# Changing a minibinder against a nuclear transport factor 2 family protein

The target is a nuclear transport factor 2 family protein from Acaryochloris.

Target sequence: MTLSSSQITDIVNAYFSSFSAMNAAEWAKLFTPDAQAFDPVGNPPSNPQADSEQFFGMLRQVNESLEAKPESIFIGGNEAAVKWSLHAVSKGQKEASAEGISIFVINEAGLLEKVSAYWDDKAFMAQFQD

Starting binder sequence: EEFDEDDTEEELLEKILRFLRKNIPPVLNPWVFILIVANPDVDDEEIRRLLKEYGKHIHPDYPEFLEIVRAFRRKRRR

Predicted starting complex, target first:
Amino acid sequence: MTLSSSQITDIVNAYFSSFSAMNAAEWAKLFTPDAQAFDPVGNPPSNPQADSEQFFGMLRQVNESLEAKPESIFIGGNEAAVKWSLHAVSKGQKEASAEGISIFVINEAGLLEKVSAYWDDKAFMAQFQD
Amino acid sequence: EEFDEDDTEEELLEKILRFLRKNIPPVLNPWVFILIVANPDVDDEEIRRLLKEYGKHIHPDYPEFLEIVRAFRRKRRR
Repeated sequence: MTLSSSQITDIVNAYFSSFSAMNAAEWAKLFTPDAQAFDPVGNPPSNPQADSEQFFGMLRQVNESLEAKPESIFIGGNEAAVKWSLHAVSKGQKEASAEGISIFVINEAGLLEKVSAYWDDKAFMAQFQD
Repeated sequence: EEFDEDDTEEELLEKILRFLRKNIPPVLNPWVFILIVANPDVDDEEIRRLLKEYGKHIHPDYPEFLEIVRAFRRKRRR
């Protein structure tokens, strides 16, 4: 069974809005209990429901503000390829931006099974060294 | 990771990154790095607490890691 484009778009938007709010509970509830998040792809996966409190707890310690935006959304079946941007302002008042592509795999119930993020996190970190 | 007083800023940074990859869940690495590097008010006690909270295991060279972080910060302040 295939979700509508509107349903998939809503799921993608909720992912990025809850991420930007650094809201662990709202972000984690978008996923199945055994979902895998690869961030960046190449790392071992995390489990959003098990790990989100730790992850967003750290993000809230680091960042004064965080803005993650879906710039383009391309849908195929129950998957979406999303070009996104990220802007972070640290509590030390340093700023950095990144962009990347993430692949969202969504089950028939409208829950995320897998998110695979392709981005250069080393280049992002390097911006804070200036 | 072993502290070497002759290390350049780049060498100290690489030691920090290797320690984090080994001891902190990888998804957290950029953010822990930013906390250590971009927040000058973070002191040794806060770093210890962070490693205790987010670290996978007690690492035998933890005191030496703090020495590496201190050396890195000294070089950056110049």

However plausible they appear, the structures and binding effects described here are computed predictions, not measurements.

## Trial 1: serine in place of Asn39, isoleucine in place of Tyr54

The binder's loop residue Asn39 only grazes target Lys91. Tyr54, in binder helix 3, rests against target Gln54 and Met58 and hydrogen-bonds to Gln61. With both changes, predicted engagement is far worse than for the parent sequence, meaning the best design so far, so neither is kept.

No reliable bound structure emerges. Isoleucine lacks tyrosine's reach and hydroxyl, which may explain the loss, although the serine could contribute.

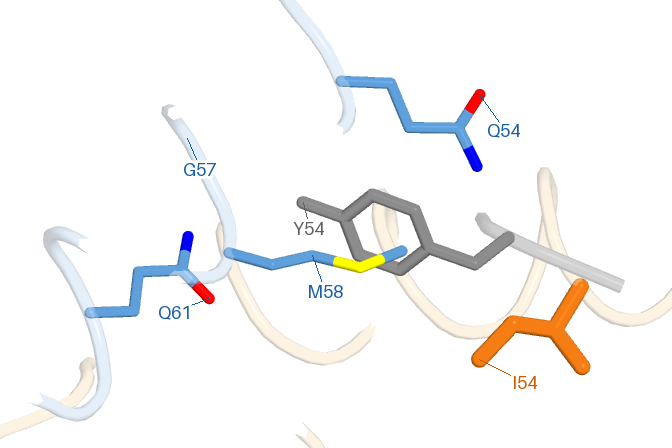
Isoleucine in place of binder Tyr54, near target Gln54, Met58 and Gln61, with the old side chain gray, the new one orange and target residues blue. Here and below, any dashes link polar atoms that lie close in one sampled model; the text counts only contacts that most of the models share.

## Trial 2: serine in place of Leu17, arginine in place of Leu50

Each binder leucine meets a target methionine: Leu17 in helix 1 touches Met125, and Leu50 in helix 3 touches Met58. For this variant, predicted affinity falls, and the parent sequence stays.

The variant's placement is uncertain. Methionine suits nonpolar neighbors, so either a small polar serine or a charged arginine could spoil the packing.

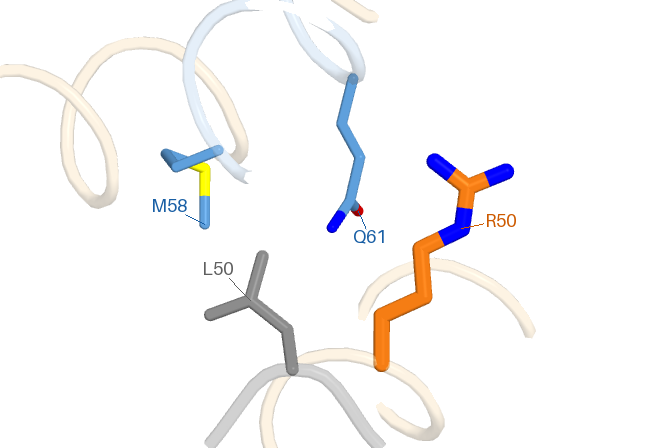
Arginine in place of binder Leu50, overlaid on the earlier design's pose beside target Met58 and Gln61.

## Trial 3: arginine in place of Glu14, methionine in place of Ile24

Neither Glu14 in binder helix 1 nor Ile24 in the following loop touches the target consistently. Relative to the parent sequence, the pair is predicted to strongly disfavor complex formation, and it is dropped.

There is no dependable model of this complex, and contacts do not explain the result. An effect on the binder's own fold is possible.

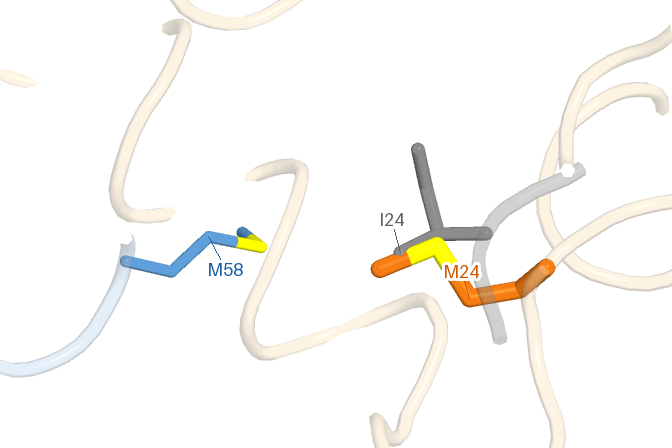
Methionine in place of binder Ile24, shown with target Met58.

## Trial 4: histidine in place of Phe33, aspartate in place of Glu53

Phe33, in binder helix 2, lies against target Met125 and Gln129, while Glu53 in helix 3 skims target Gln54 and Gln61. Modelled engagement wanes, so the parent sequence stands.

The new contacts cannot be assigned confidently. Histidine's smaller, more polar ring may cover the methionine less well, but its effect is not separated from the aspartate's.

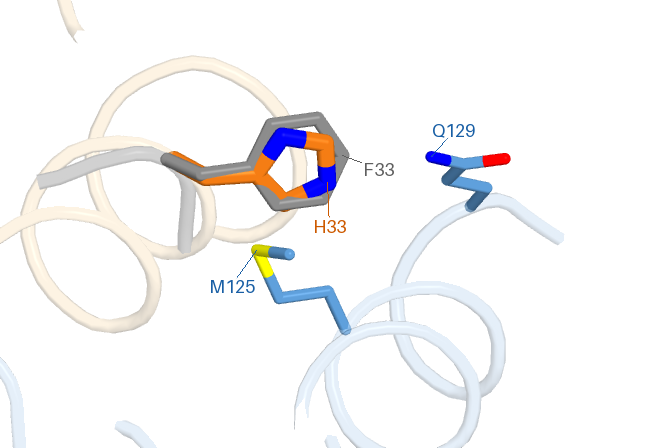
Histidine in place of binder Phe33, beside target Met125 and Gln129.

## Trial 5: phenylalanine in place of Val27, threonine in place of Pro30

In binder helix 2, Val27 contacts target Asp39 and Phe55, and Pro30 contacts target Asp121 and Met125. With these changes in place, the target is predicted to be engaged better than by the parent sequence. Both are carried forward.

Phe27 spreads across target Ser46, Asp51, Gln54 and Phe55. Thr30 keeps the Met125 contact and hydrogen-bonds to Asp121. Nearby, binder Pro26 shifts from target Asn43 to Pro44, binder Ile34 gains target Met125, and binder Trp31 loses target Leu66. The broader ring, the hydrogen bond or both could account for the gain.

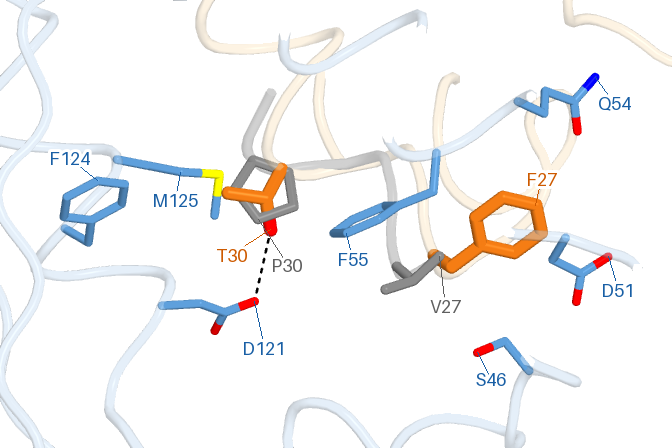
Phenylalanine and threonine in place of binder Val27 and Pro30, with target Ser46, Asp51, Gln54, Phe55, Asp121 and Met125.

## Trial 6: leucine in place of Val32, lysine in place of Ala38

Along binder helix 2, Val32 touches target Met58 and Ala38 touches target Phe128. Computed affinity falls sharply relative to the parent sequence, and both changes are discarded.

No clear binding arrangement appears. Both replacements are larger, so crowding is plausible, and lysine may also bring its positive charge near target Lys94.

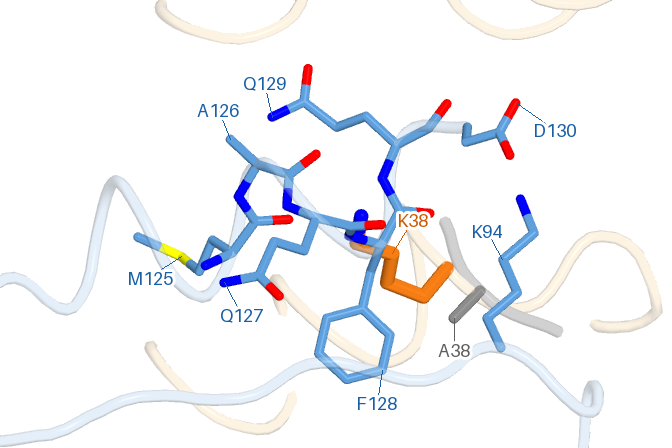
Lysine in place of binder Ala38, overlaid on the earlier design's pose near target Lys94 and Phe128.

## Trial 7: glycine in place of Ala38, tyrosine in place of Phe72

Binder Ala38 sits against target Phe128, and Phe72 in helix 4 only brushes target Gln129. Relative to the parent sequence, these changes seem to favor complex formation in the prediction, and both are adopted.

Gly38 makes faint contact with target Gly92, Lys94 and Phe128, while Tyr72 remains marginal at Gln129. These contacts offer no clear explanation, though removing a side chain might ease the fit at the end of helix 2.

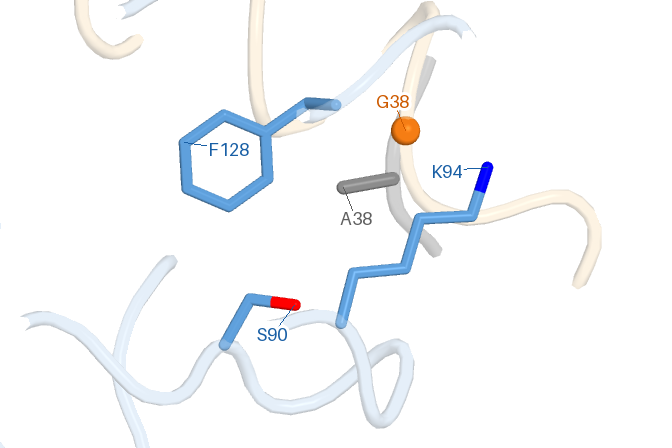
Glycine in place of binder Ala38, with target Ser90, Lys94 and Phe128.

## Trial 8: valine in place of both Phe33 and Leu35

In binder helix 2, Phe33 covers target Met125 and Gln129, and Leu35 meets target Val62. Predicted engagement wanes greatly, leaving the parent sequence unchanged.

The variant cannot be positioned with confidence. Valine is shorter than either residue, and its branching near the backbone suits helices less well, so both packing and helix stability may suffer.

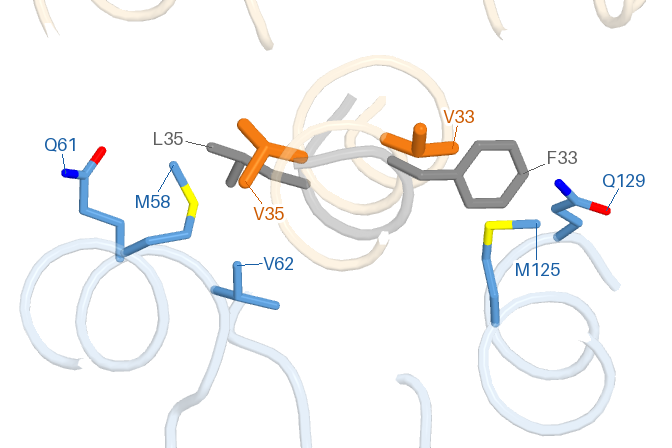
Valines in place of binder Leu35 and Phe33, with target Val62, Met125 and Gln129.

## Trial 9: threonine in place of Ile34, lysine in place of Glu53

Ile34, in binder helix 2, nestles among target Val62, Phe124, Met125 and Phe128. Binder Glu53 scarcely reaches target Gln61. With the pair in place, modelled engagement is far worse than for the parent sequence, which is retained.

Thr34 keeps only Val62 and Phe128, and Lys53 grazes target Gln54. Target Gln61 loses its hydrogen bond to binder Tyr54 but gains one to Glu46, along with a contact from Leu35. Binder Val37 also reaches target Gln129. These additions probably cannot offset placing a smaller, polar residue in a hydrophobic cluster.

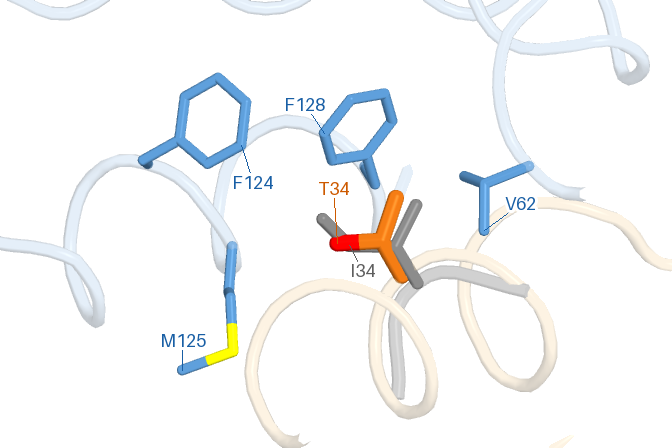
Threonine in place of binder Ile34, among target Val62, Phe124, Met125 and Phe128.

## Trial 10: tyrosine in place of Phe33, tryptophan in place of Asn39

Binder Phe33 contacts target Met125 and Gln129, and the loop residue Asn39 now rests on target Gly92. Expected affinity falls relative to the parent sequence, so the pair is set aside.

Tyr33 retains Met125 and hydrogen-bonds to Gln129, which binder Val37 also touches. Trp39 lies against target Lys91 and Gly92. Added contacts thus do not guarantee improvement, and the bulky tryptophan may suit this loop poorly.

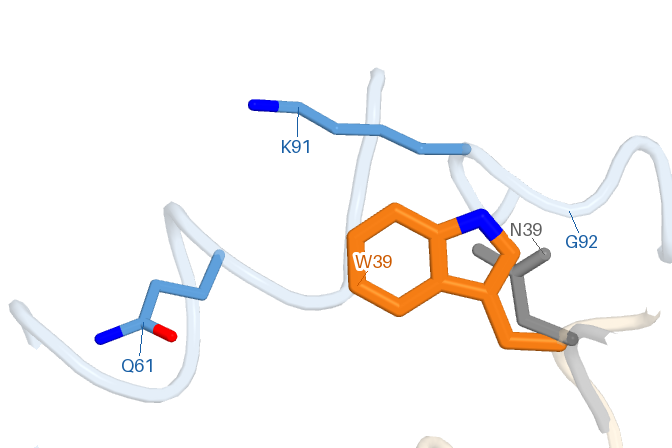
Tryptophan in place of binder Asn39, with target Gln61, Lys91 and Gly92.

## Trial 11: valine in place of Trp31, tryptophan in place of Val37

Trp31, in binder helix 2, fits among target Met58, Leu59, Val62, Asn63 and Phe124. Further along, Val37 lightly touches target Gln129. The exchange is predicted to strongly disfavor complex formation relative to the parent sequence and is rejected.

No trustworthy structure results. Valine probably leaves much of the tryptophan's space empty, and a large ring elsewhere on the helix is unlikely to refill it.

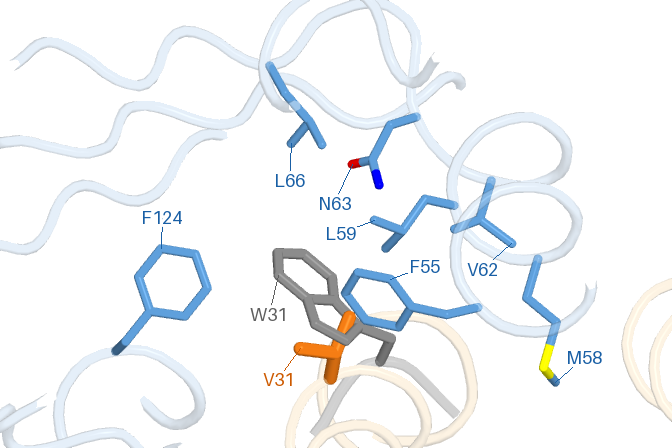
Valine in place of binder Trp31, among target Met58, Leu59, Val62, Asn63 and Phe124.

## Trial 12: isoleucine in place of Leu28, histidine in place of Phe33

In binder helix 2, Leu28 leans on target Phe55 and Met58, and Phe33 on target Met125 and Gln129. Computed engagement wanes steeply, and the parent sequence remains.

The bound geometry is unresolved. Histidine at position 33 has now appeared in two losing pairs, suggesting a poor match, though isoleucine's different branching may also disturb packing.

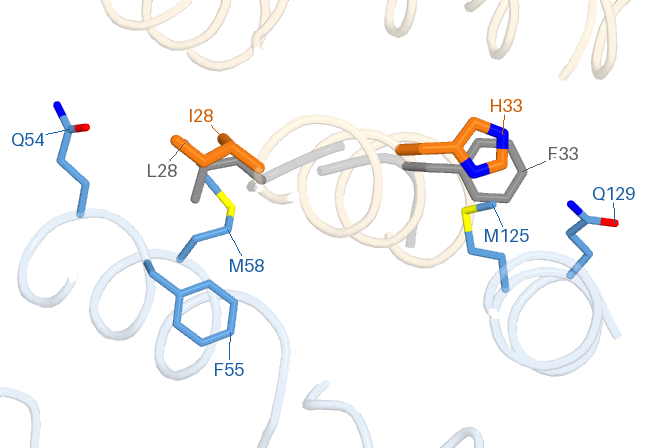
Isoleucine and histidine in place of binder Leu28 and Phe33, with target Phe55, Met58, Met125 and Gln129.

## Trial 13: glutamine in place of Trp31, tyrosine in place of Gly38

Binder Trp31 occupies the largely nonpolar patch around target Leu59, Val62 and Phe124, while Gly38 just skirts target Gly92, Lys94 and Phe128. With these changes, the target is predicted to be engaged far worse than by the parent sequence. Neither is kept.

The model settles on no convincing complex. Glutamine may sacrifice hydrophobic burial, and tyrosine may crowd a position where lysine also accompanies a loss.

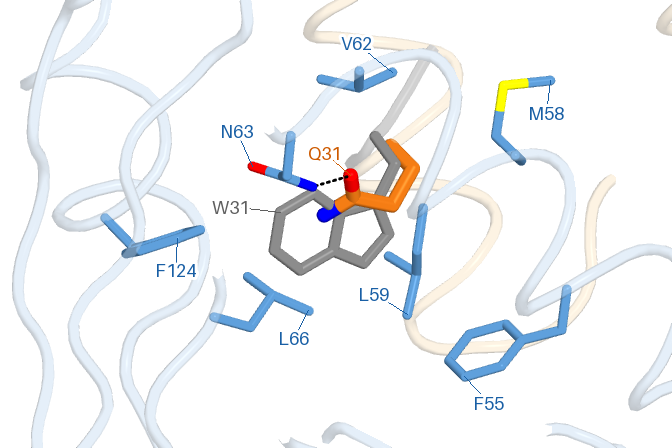
Glutamine in place of binder Trp31, among target Met58, Leu59, Val62 and Phe124.

## Trial 14: leucine in place of Pro26, histidine in place of Arg76

Pro26, early in binder helix 2, touches target Pro44. Arg76, in helix 4, contacts target Gln129 and hydrogen-bonds to its backbone, despite lying near the similarly charged target Lys94. Predicted affinity falls far below that of the parent sequence, which stays.

The variant's orientation is uncertain. Losing proline's rigidity or arginine's long reach may outweigh any relief of charge repulsion.

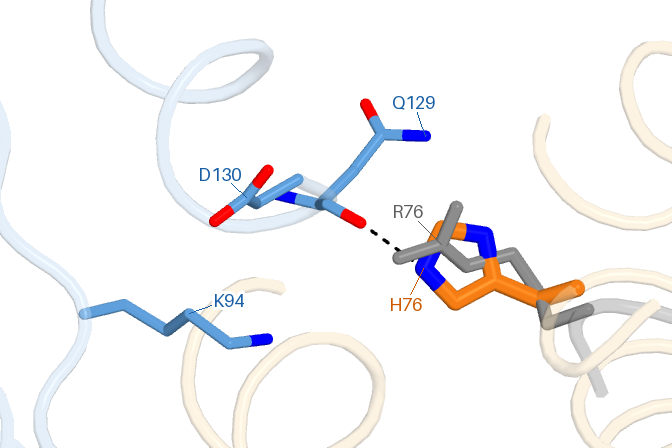
Histidine in place of binder Arg76, with target Lys94, Gln129 and Asp130.

## Trial 15: tyrosine in place of Phe33, glutamine in place of Arg78

Binder Phe33 rests on target Met125 and Gln129, while the terminal Arg78 has no lasting target contact. Relative to the parent sequence, the pair is predicted to favor complex formation, and both changes are carried forward.

Tyr33 preserves the Met125 packing and hydrogen-bonds to Gln129, against which binder Val37 now settles. Gln78 makes no steady contact. The tyrosine is a plausible source of the gain, which would implicate tryptophan in trial 10, but removing the terminal arginine's charge could also matter.

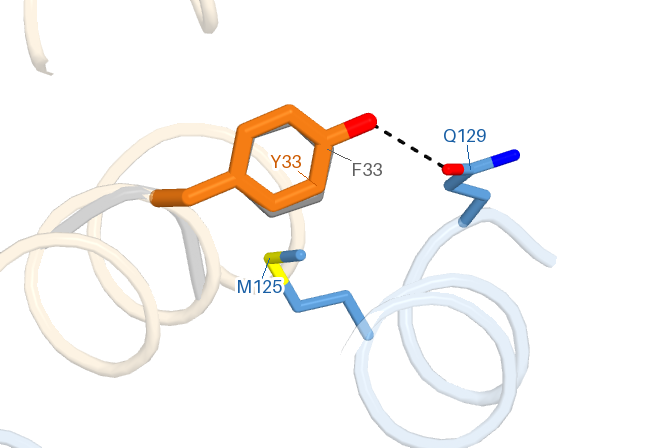
Tyrosine in place of binder Phe33, beside target Met125 and Gln129.

## Trial 16: serine in place of Thr30, histidine in place of Asn39

Binder Thr30 hydrogen-bonds to target Asp121 and touches Met125, while binder Asn39 meets target Gly92. Modelled engagement wanes sharply against the parent sequence, and the changes are dropped.

Ser30 keeps Met125 but loses the hydrogen bond. His39 hydrogen-bonds to target Ser90 and the Gly92 backbone. Binder Phe27 loses target Gln54, and binder Trp31 trades target Asn63 for Met58. Threonine's methyl group may help orient its hydroxyl toward Asp121, a role the new loop bonds apparently cannot make up for.

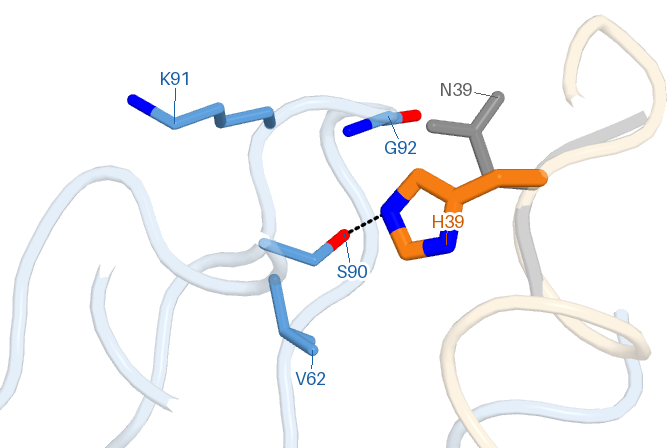
Histidine in place of binder Asn39, with target Ser90, Lys91 and Gly92.

## The final design

The best design comes from trial 15 and is predicted to bind far better than the starting binder. It carries phenylalanine in place of Val27, threonine in place of Pro30, tyrosine in place of Phe33, glycine in place of Ala38, tyrosine in place of Phe72 and glutamine in place of Arg78.

Final binder sequence: EEFDEDDTEEELLEKILRFLRKNIPPFLNTWVYILIVGNPDVDDEEIRRLLKEYGKHIHPDYPEFLEIVRAYRRKRRQ

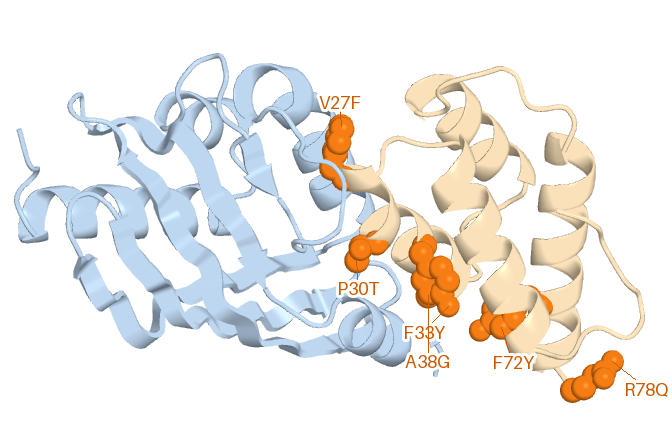
The whole final complex, with the target pale blue, the binder pale orange and side chains that differ from the start as orange spheres.

## What this target wants from a binder

The predictions favor a largely hydrophobic helix 2 laid across the target's Phe55, Met58, Val62, Phe124, Met125 and Phe128. On the binder, this means large aromatic rings at positions 27 and 31, supported by the aliphatic Leu28, Val32, Ile34 and Leu35, with Leu17 contributing from helix 1.

Around this core, they favor binder residues that supply hydrogen bonds: Thr30 to target Asp121, Tyr33 to target Gln129, Tyr54 to target Gln61, and Arg76 to the target's terminal backbone. Position 38 appears best kept very small, and no variant replacing Asn39 improves on its parent sequence.

Because the changes come in pairs, each positional preference is an inference. Taken together, the predictions argue against shrinking the core side chains or making them polar, adding bulk at position 38, and giving up established packing for extra contacts at the rim.